# Side-chain substitutions in a minibinder against a Methylobacterium protein

The target is an HTH crp-type domain-containing protein from Methylobacterium.

Target sequence: MLSPLIQKLGIRFRLSDHDRTALQQVNGRIVSVGAHQDLIEEGEASDHVTFIRSGFACRYRILPDGERAIIAYLVPGDACDLYAPLLGRMDHAVATLTRCDVAVVSRQDLGMLTSDHPSIADALHVSDLVDEAISREWLVSMGRRSAEKQIAHLLCELLARLQVVGLATSDSYEFPITQADLADASGLSVVHTNRVLQTLRAEGLVVLRHKNLFIPNLNRLHAFAGFDTNYLHLPPTSNHPARMQFKSDPVRLQ

Starting binder sequence: DDELKREYEEFLEQEIEVFRIIGISEDEAVSLIERVLEETDAEFEEYARENPGVSPREIFYIARHYRRMLIYLALIYIIRARRS

Here is the predicted structure of the unmutated complex.
């Protein structure tokens, strides 16, 4: 049911086999949704939480001047609406950018799950704090980075986020985001965004073909973008599964 | 309680740090945060009274998420206006 979420939570937080089984067995349904469809409308009230299982989605608003602002990309493992707004209404919309499969779980069933499994509740809270850090980093990019560094930084961030859920290699991933979608996330015009992508390609920093992004030299792209993974709070690479992490209680795993 | 107060102060400090980085004055930042708090305080107090089974910590996280999104959207608008 929630396999990408389990992968995402397990990278940062120790989940027992009991916790993982509970996440796998939570009541819900899987729905396939085509590209560029709203999953959640602004102002919508819902008694369900939607999780991305496959594909790309976004959070967005339409600004008073009619322009779209994409305020987050959502990848497999991400929740569209984990915490309801105060009155149970969304203050932004969520839409697919590609075809997506989503898992739909009632808030009552999710509430029972987190009540019965405090570690899952803590893991979801940590995941929300990381989402806050990503949002802050996007604001810093828009406010202080050049257009070229902003786009390069975003491409580095997506690599790291997709690696967590097994959807990227060490240096490549499927990048089906259109130039219009990239522009609206960056606060740039489509023309300026295209020019930035051409510059990154001409410098040999990225190769983009048939909706696949390849990074010939990851260290070089990181240095160009000023990318540091600290805000993503990822553990060091290990041969052990993501269920293994160190806290003040170092060993409960085999 | 004192733990929630510390977490609230950390939330505010993180948000103010973003304002400083993107070049928004402290006065503008404080004004925005105060407006968001004023617009939402009564609703969260009522939510807490209507939902006594929800812990203060859970209410804090719900409020944090909602208020952060309001602040984020306001900042997006300001930044985009400066870049246009």
């Amino acid at each position: 049911m929630l396999s990408p979420l389990i992968q995402k939570l397990g990278i940062r937080f120790r989940l027992s086999d009991h916790d993982r089984t509970a996440l796998q067995q939570v009541n819900g349904r899987i729905v396939s949704v085509g590209a560029h469809q709203d999953l959640i409308e602004e102002g919508e009230a819902s008694d369900h939480v939607t999780f991305i299982r496959s594909g790309f989605a976004c959070r967005y608003r339409i600004l008073p001047d009619g322009e779209r602002a994409i305020i987050a990309y959502l990848v497999p493992g991400d929740a569209c609406d984990l915490y309801a707004p105060l009155l149970g209404r969304m203050d932004h919309a969520v839409a697919t950018l590609t075809r997506c499969d989503v898992a739909v779980v009632s808030r009552q069933d999710l509430g029972m799950l987190t009540s019965d499994h405090p570690s899952i509740a803590d893991a979801l809270h940590v995941s929300d704090l990381v989402d806050e850090a990503i949002s802050r980093e996007w604001l810093v990019s828009m406010g202080r980075r050049s257009a070229e560094k902003q786009i390069a930084h975003l491409l580095c961030e997506l690599l790291a986020r997709l690696q967590v859920v097994g959807l990227a290699t060490s240096d490549s991933y499927e990048f089906p985001i259109t130039q219009a979608d990239l522009a609206d996330a960056s606060g740039l015009s489509v023309v300026h965004t295209n020019r930035v992508l051409q510059t990154l390609r001409a410098e040999g920093l990225v190769v983009l073909r048939h909706k696949n992004l390849f990074i010939p030299n990851l260290n070089r792209l990181h240095a160009f973008a000023g990318f540091d993974t600290n805000y993503l709070h990822l553990p060091p690479t290990s041969n052990h599964p993501a269920r293994m992490q160190f806290k003040s209680d170092p060993v409960r795993l085999q | 309680d004192d733990e929630l107060k510390r977490e609230y102060e950390e939330f505010l400090e993180q948000e103010i740090e973003v304002f400083r980085i993107i070049g928004i004055s402290e006065d503008e930042a404080v004004s925005l945060i105060e407006r968001v708090l004023e617009e939402t305080d009564a609703e969260f107090e009522e939510y807490a009274r209507e939902n006594p089974g929800v812990s203060p910590r859970e209410i804090f996280y719900i409020a944090r998420h909602y208020r952060r999104m309001l602040i984020y959207l306001a900042l997006i608008y300001i930044i985009r206006a400066r870049r246009s």

Every structure and outcome here comes from computational prediction, and none from a laboratory measurement.

## 1. Lysine in place of Tyr66

Lysine in place of Tyr66, in the binder's third helix, is predicted to be very helpful. The tyrosine rests against target Pro85, whereas the lysine forms a salt bridge with target Asp91. Pairing a positive side chain with this acidic loop residue probably explains the gain, and binder Gln14 also picks up contact with target Arg136. This variant becomes the baseline.

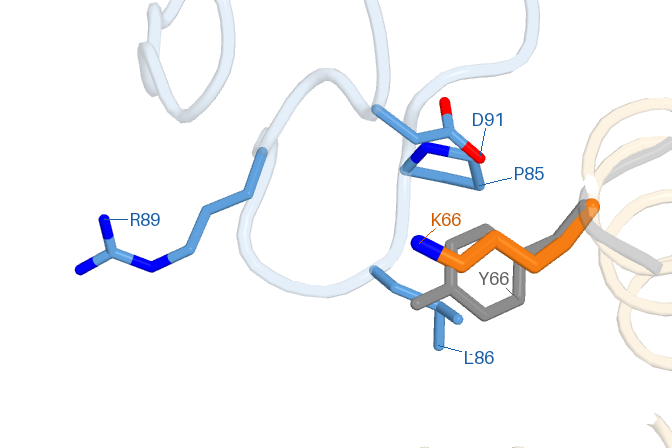
Lysine (orange) in place of Tyr66 (gray), with target Pro85, Leu86, Arg89 and Asp91 in blue. Here and below, any dashes link polar atoms that lie close in one sampled model; some don't hold up in repeat predictions, and the text doesn't count them.

## 2. Phenylalanine in place of Tyr72

Phenylalanine in place of Tyr72, in the third helix, is expected to leave affinity about the same. The hydrogen bond to the backbone of target Ile71 disappears with the hydroxyl, but the ring still lies against target Ile71, Ser135 and Leu139. That packing seems to matter more than the bond. The baseline keeps tyrosine.

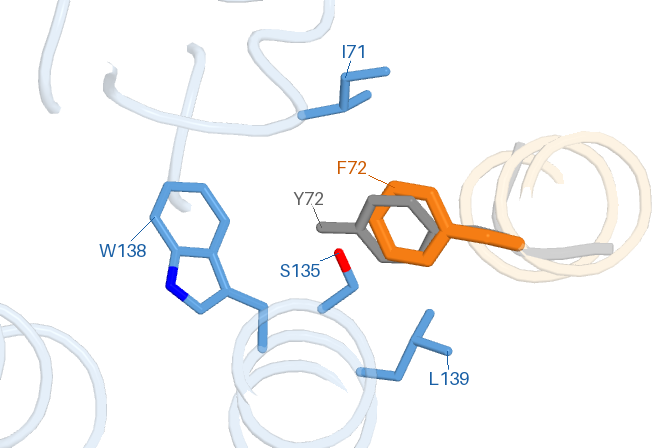
Phenylalanine in place of Tyr72, with target Ile71, Ser135, Trp138 and Leu139.

## 3. Asparagine in place of Arg64

With asparagine in place of Arg64, in the third helix, predicted affinity falls sharply. Arginine forms a salt bridge with target Glu132, while the shorter, neutral asparagine finds no lasting partner. The bridge from binder Lys66 to target Asp91 also goes, so the cost may reflect both lost charge pairs. Arg64 stays.

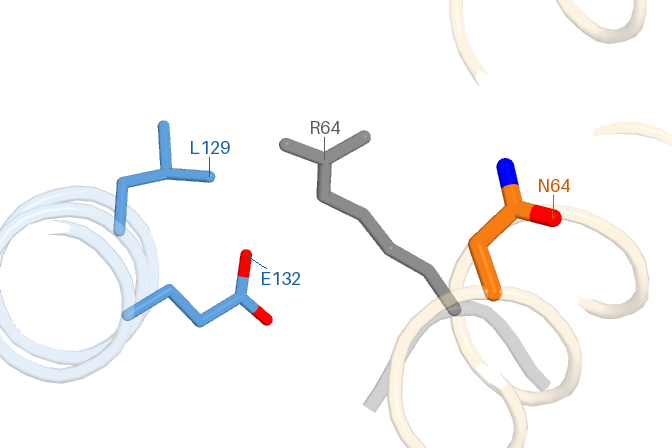
Asparagine in place of Arg64, with target Leu129 and Glu132.

## 4. Alanine in place of Glu7

Alanine in place of Glu7, in the first helix, is predicted to be very harmful. Glutamate only grazes target Val251, and alanine makes no stable contact, so the local change explains little. Farther away, binder Lys66 loses its bridge to target Asp91 and binder Ile76 leaves target Leu139, suggesting a shift in how the binder sits. The baseline is unchanged.

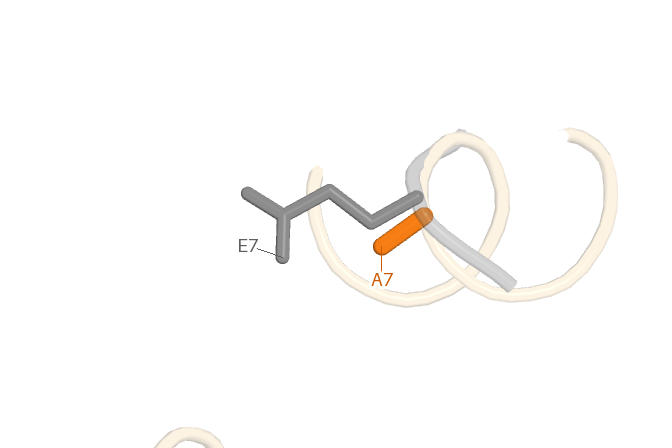
Alanine in place of Glu7, with the earlier binder overlaid on the new pose and no target residue near enough to draw.

## 5. Asparagine in place of Glu7

Asparagine in place of Glu7 is expected to reduce affinity. The faint touch on target Val251 again vanishes, and binder Tyr47 separates from target Leu86. Both replacements remove a negative charge, which might support the binder's fold or orientation, but the contacts do not establish a cause. Glu7 is retained.

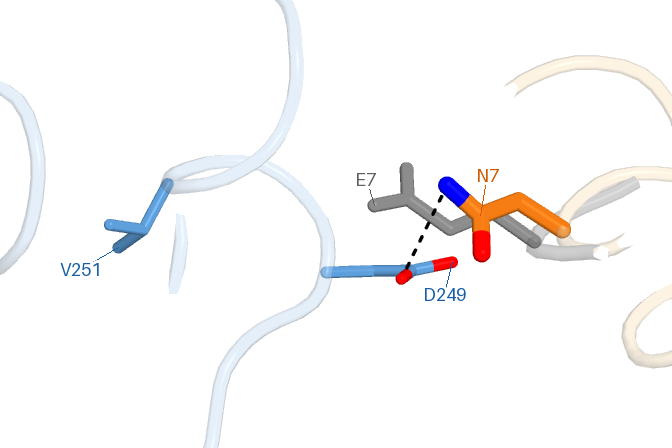
Asparagine in place of Glu7, with target Asp249 and Val251.

## 6. Tyrosine in place of Arg83

Tyrosine in place of Arg83, at the end of the third helix, is expected to reduce affinity greatly. Arginine hydrogen-bonds to target Gln150 and to the backbone of target Met142 and Ser186. Tyrosine merely brushes target Met142 and Gly143, and its single hydroxyl presumably cannot replace arginine's several hydrogen-bond donors. The substitution is dropped.

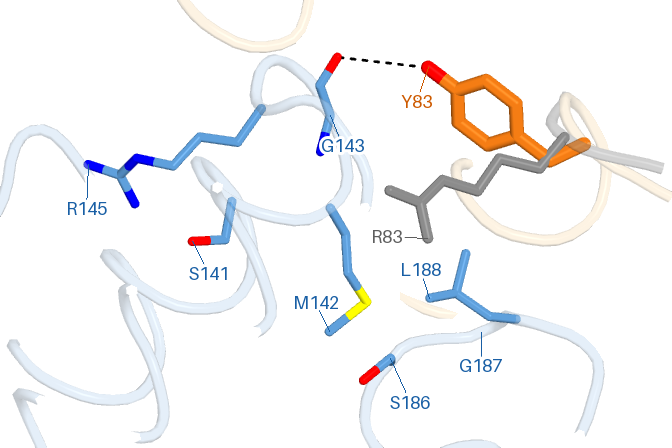
Tyrosine in place of Arg83, with target residues including Met142, Gly143 and Ser186.

## 7. Isoleucine in place of Arg80

In the third helix, isoleucine in place of Arg80 is predicted to be harmful. Isoleucine still touches target Leu63 and reaches Met142, but gives up Ala69 and Gly187. It also cannot make arginine's hydrogen bonds to the backbone of target Arg68 and Asp184. These losses probably contribute, along with that of binder Lys66's salt bridge. Arg80 remains.

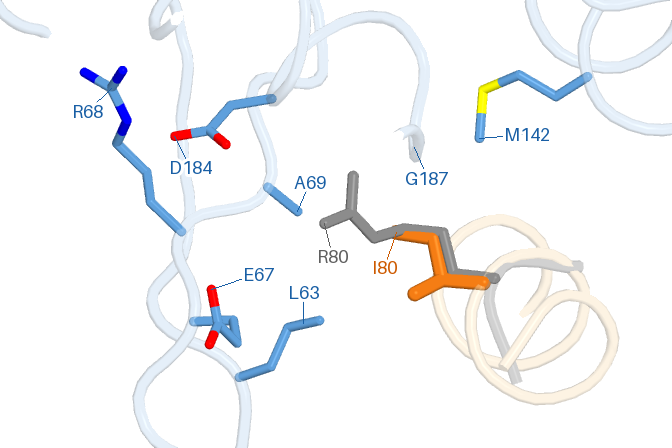
Isoleucine in place of Arg80, with target residues including Leu63, Arg68, Met142 and Asp184.

## 8. Leucine in place of Gln14

A large drop in affinity is expected from leucine in place of Gln14, in the first helix. Both side chains lie against target Arg136, though only glutamine offers it a polar partner. Binder Glu15 now sits near the likewise negative target Glu132, and binder Lys66 loses its salt bridge, so the harm may be partly electrostatic and indirect. The baseline keeps glutamine.

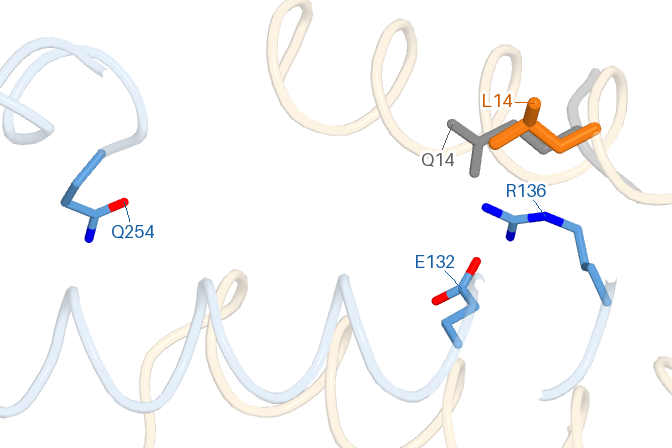
Leucine in place of Gln14, with target Glu132, Arg136 and Gln254.

## 9. Isoleucine in place of His65

Isoleucine in place of His65, in the third helix, is predicted to be very harmful. Contact with target Tyr83 survives, but the hydrogen bond to target Asp128 is lost, as is neighbouring binder Lys66's salt bridge. A purely nonpolar side chain appears poorly suited to a site beside aspartate. His65 is kept.

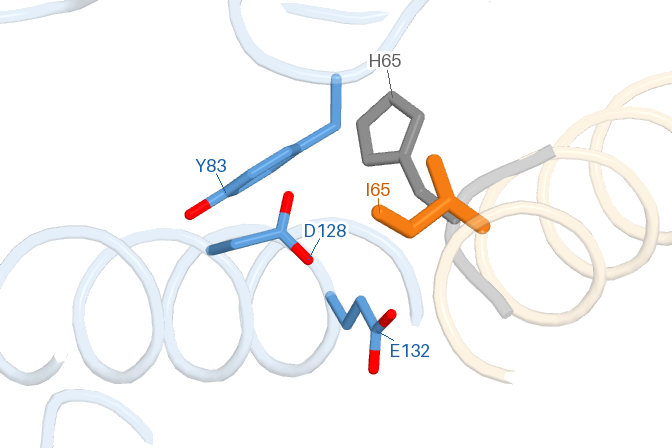
Isoleucine in place of His65, with target Tyr83, Asp128 and Glu132.

## 10. Leucine in place of Phe19

Leucine in place of Phe19, in the first helix, is expected to reduce affinity. Neither residue has a persistent contact with the target, although binder Arg83 stops resting against target Met142. The larger ring may help hold the binder's helices together, but the contacts leave this unexplained. Phe19 stays.

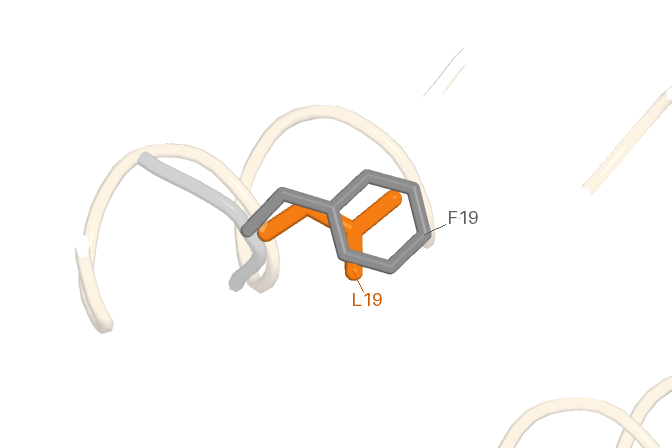
Leucine in place of Phe19, with no target residue close enough to show.

## 11. Alanine in place of Ile21

Putting alanine in place of Ile21, in the first helix, is predicted to do considerable harm. The backbone hydrogen bond to target Arg144 persists, but the small side chain no longer reaches target Val140. Binder Ile22 gains contact with target Leu139 and Val140, while binder Gln14, Val18 and Met69 each lose a contact. Isoleucine's bulk likely helps seat this helix, and the baseline retains it.

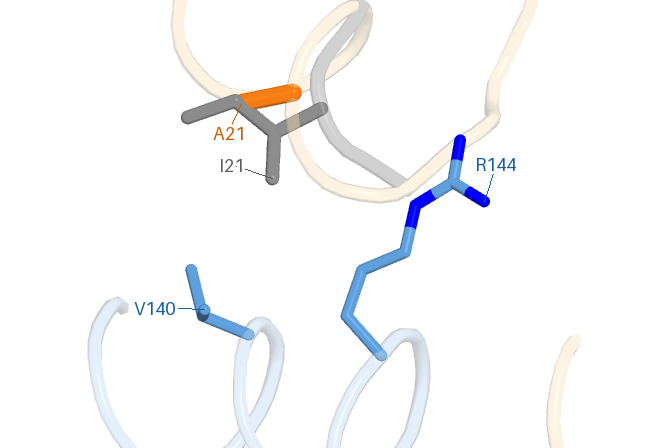
Alanine in place of Ile21, with target Val140 and Arg144.

## 12. Tryptophan in place of Arg68

Tryptophan in place of Arg68, in the third helix, is expected to enhance affinity. Salt bridges to target Asp128 and Glu132 are lost, but the indole spreads across target Glu132, Ser135, Arg136 and Leu139 and preserves a hydrogen bond to Ser135. Binder Phe11, Arg64 and His65 also gain contacts along this target helix. Broader packing apparently outweighs the charge pairs, and this variant becomes the baseline.

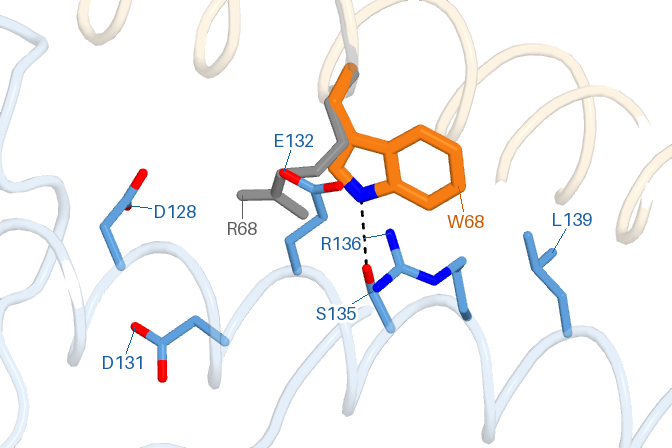
Tryptophan in place of Arg68, with target residues including Asp128, Glu132, Ser135, Arg136 and Leu139.

## 13. Methionine in place of Leu73

Methionine in place of Leu73, in the third helix, is predicted to be harmless but no improvement. Both residues contact target Arg61, Ile71 and Asp91, suggesting that either medium-sized hydrophobic side chain fills the space. Binder Lys66 and Met69 lose touch with target Leu87 and His92, respectively, at no evident cost. Leucine stays.

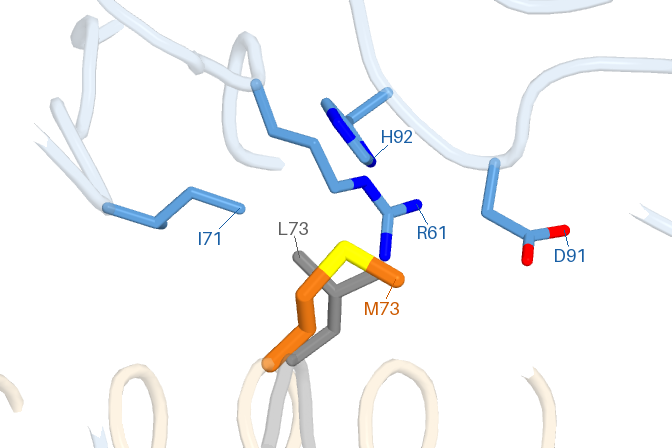
Methionine in place of Leu73, with target Arg61, Ile71, Asp91 and His92.

## 14. Tryptophan in place of Glu15

In the first helix, tryptophan in place of Glu15 is predicted to be helpful. Glutamate has no consistent target partner, whereas tryptophan hydrogen-bonds to target Glu132 and lies across Glu132, Arg136 and Leu139.

Binder Trp68 gives up target Arg136, Leu139 and its hydrogen bond to Ser135, instead contacting target Asp128 and Asp131 and bonding to Asp128. The gain plausibly comes from the two rings covering adjacent stretches of the target helix. The substitution joins the baseline.

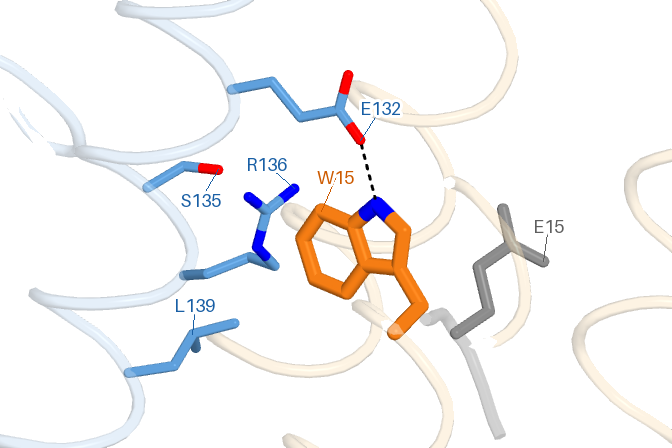
Tryptophan in place of Glu15, with target Glu132, Ser135, Arg136 and Leu139.

## 15. Glutamate in place of Tyr77

Little change in affinity is expected from glutamate in place of Tyr77, in the third helix. Glutamate keeps the contact with target Pro64 and adds a salt bridge to target Arg61. The cost of stripping water from the charges may offset their attraction. The baseline keeps tyrosine.

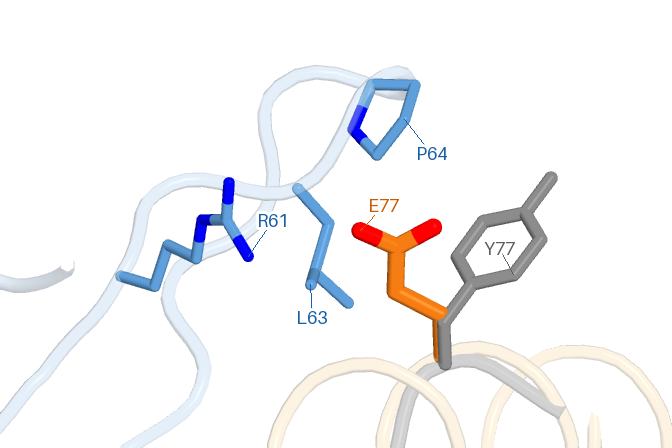
Glutamate in place of Tyr77, with target Arg61, Leu63 and Pro64.

## The resulting design

The best design is variant 14, which carries lysine in place of Tyr66, tryptophan in place of Arg68 and tryptophan in place of Glu15. It is predicted to bind far better than the starting design, and its interface is modelled with confidence.

Final binder sequence: DDELKREYEEFLEQWIEVFRIIGISEDEAVSLIERVLEETDAEFEEYARENPGVSPREIFYIARHKRWMLIYLALIYIIRARRS

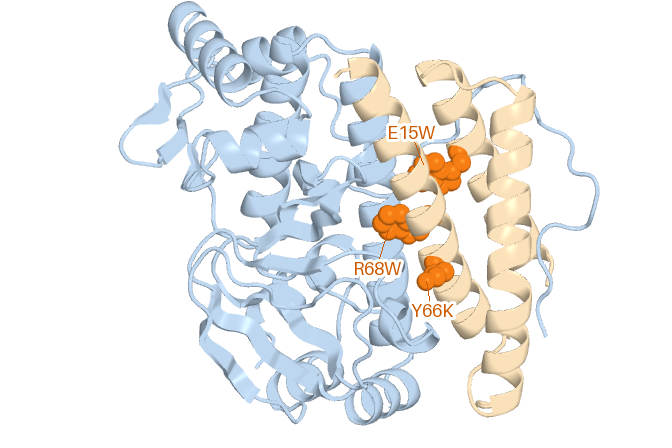
The whole final complex, with the target pale blue, the binder pale orange and the side chains that differ from the start as orange spheres.

## What this target wants from a binder

The predictions favor tryptophans at binder positions 15 and 68, where broad rings cover the target helix from Asp128 to Leu139 and donate hydrogen bonds to its acidic side chains. They also favor positive charges at 64 and 66, facing target Glu132 and Asp91, and polar residues at 14 and 65, facing target Arg136 and Asp128. At 80 and 83 they prefer arginines, which reach the target's backbone.

For hydrophobic packing, the predictions favor isoleucine's bulk at 21 against target Val140. Beside target Ile71, they accept tyrosine or phenylalanine at 72 and leucine or methionine at 73.

They argue against shrinking binder Ile21, swapping hydrogen-bonding residues at 14, 65 or 80 for aliphatic ones, or assuming that binder Glu7 and Phe19 are free to change because they have little or no target contact. Salt bridges need judging by site: gaining one at 66 accompanies a large predicted benefit, adding one at 77 changes little, and position 68 fares better with an uncharged ring.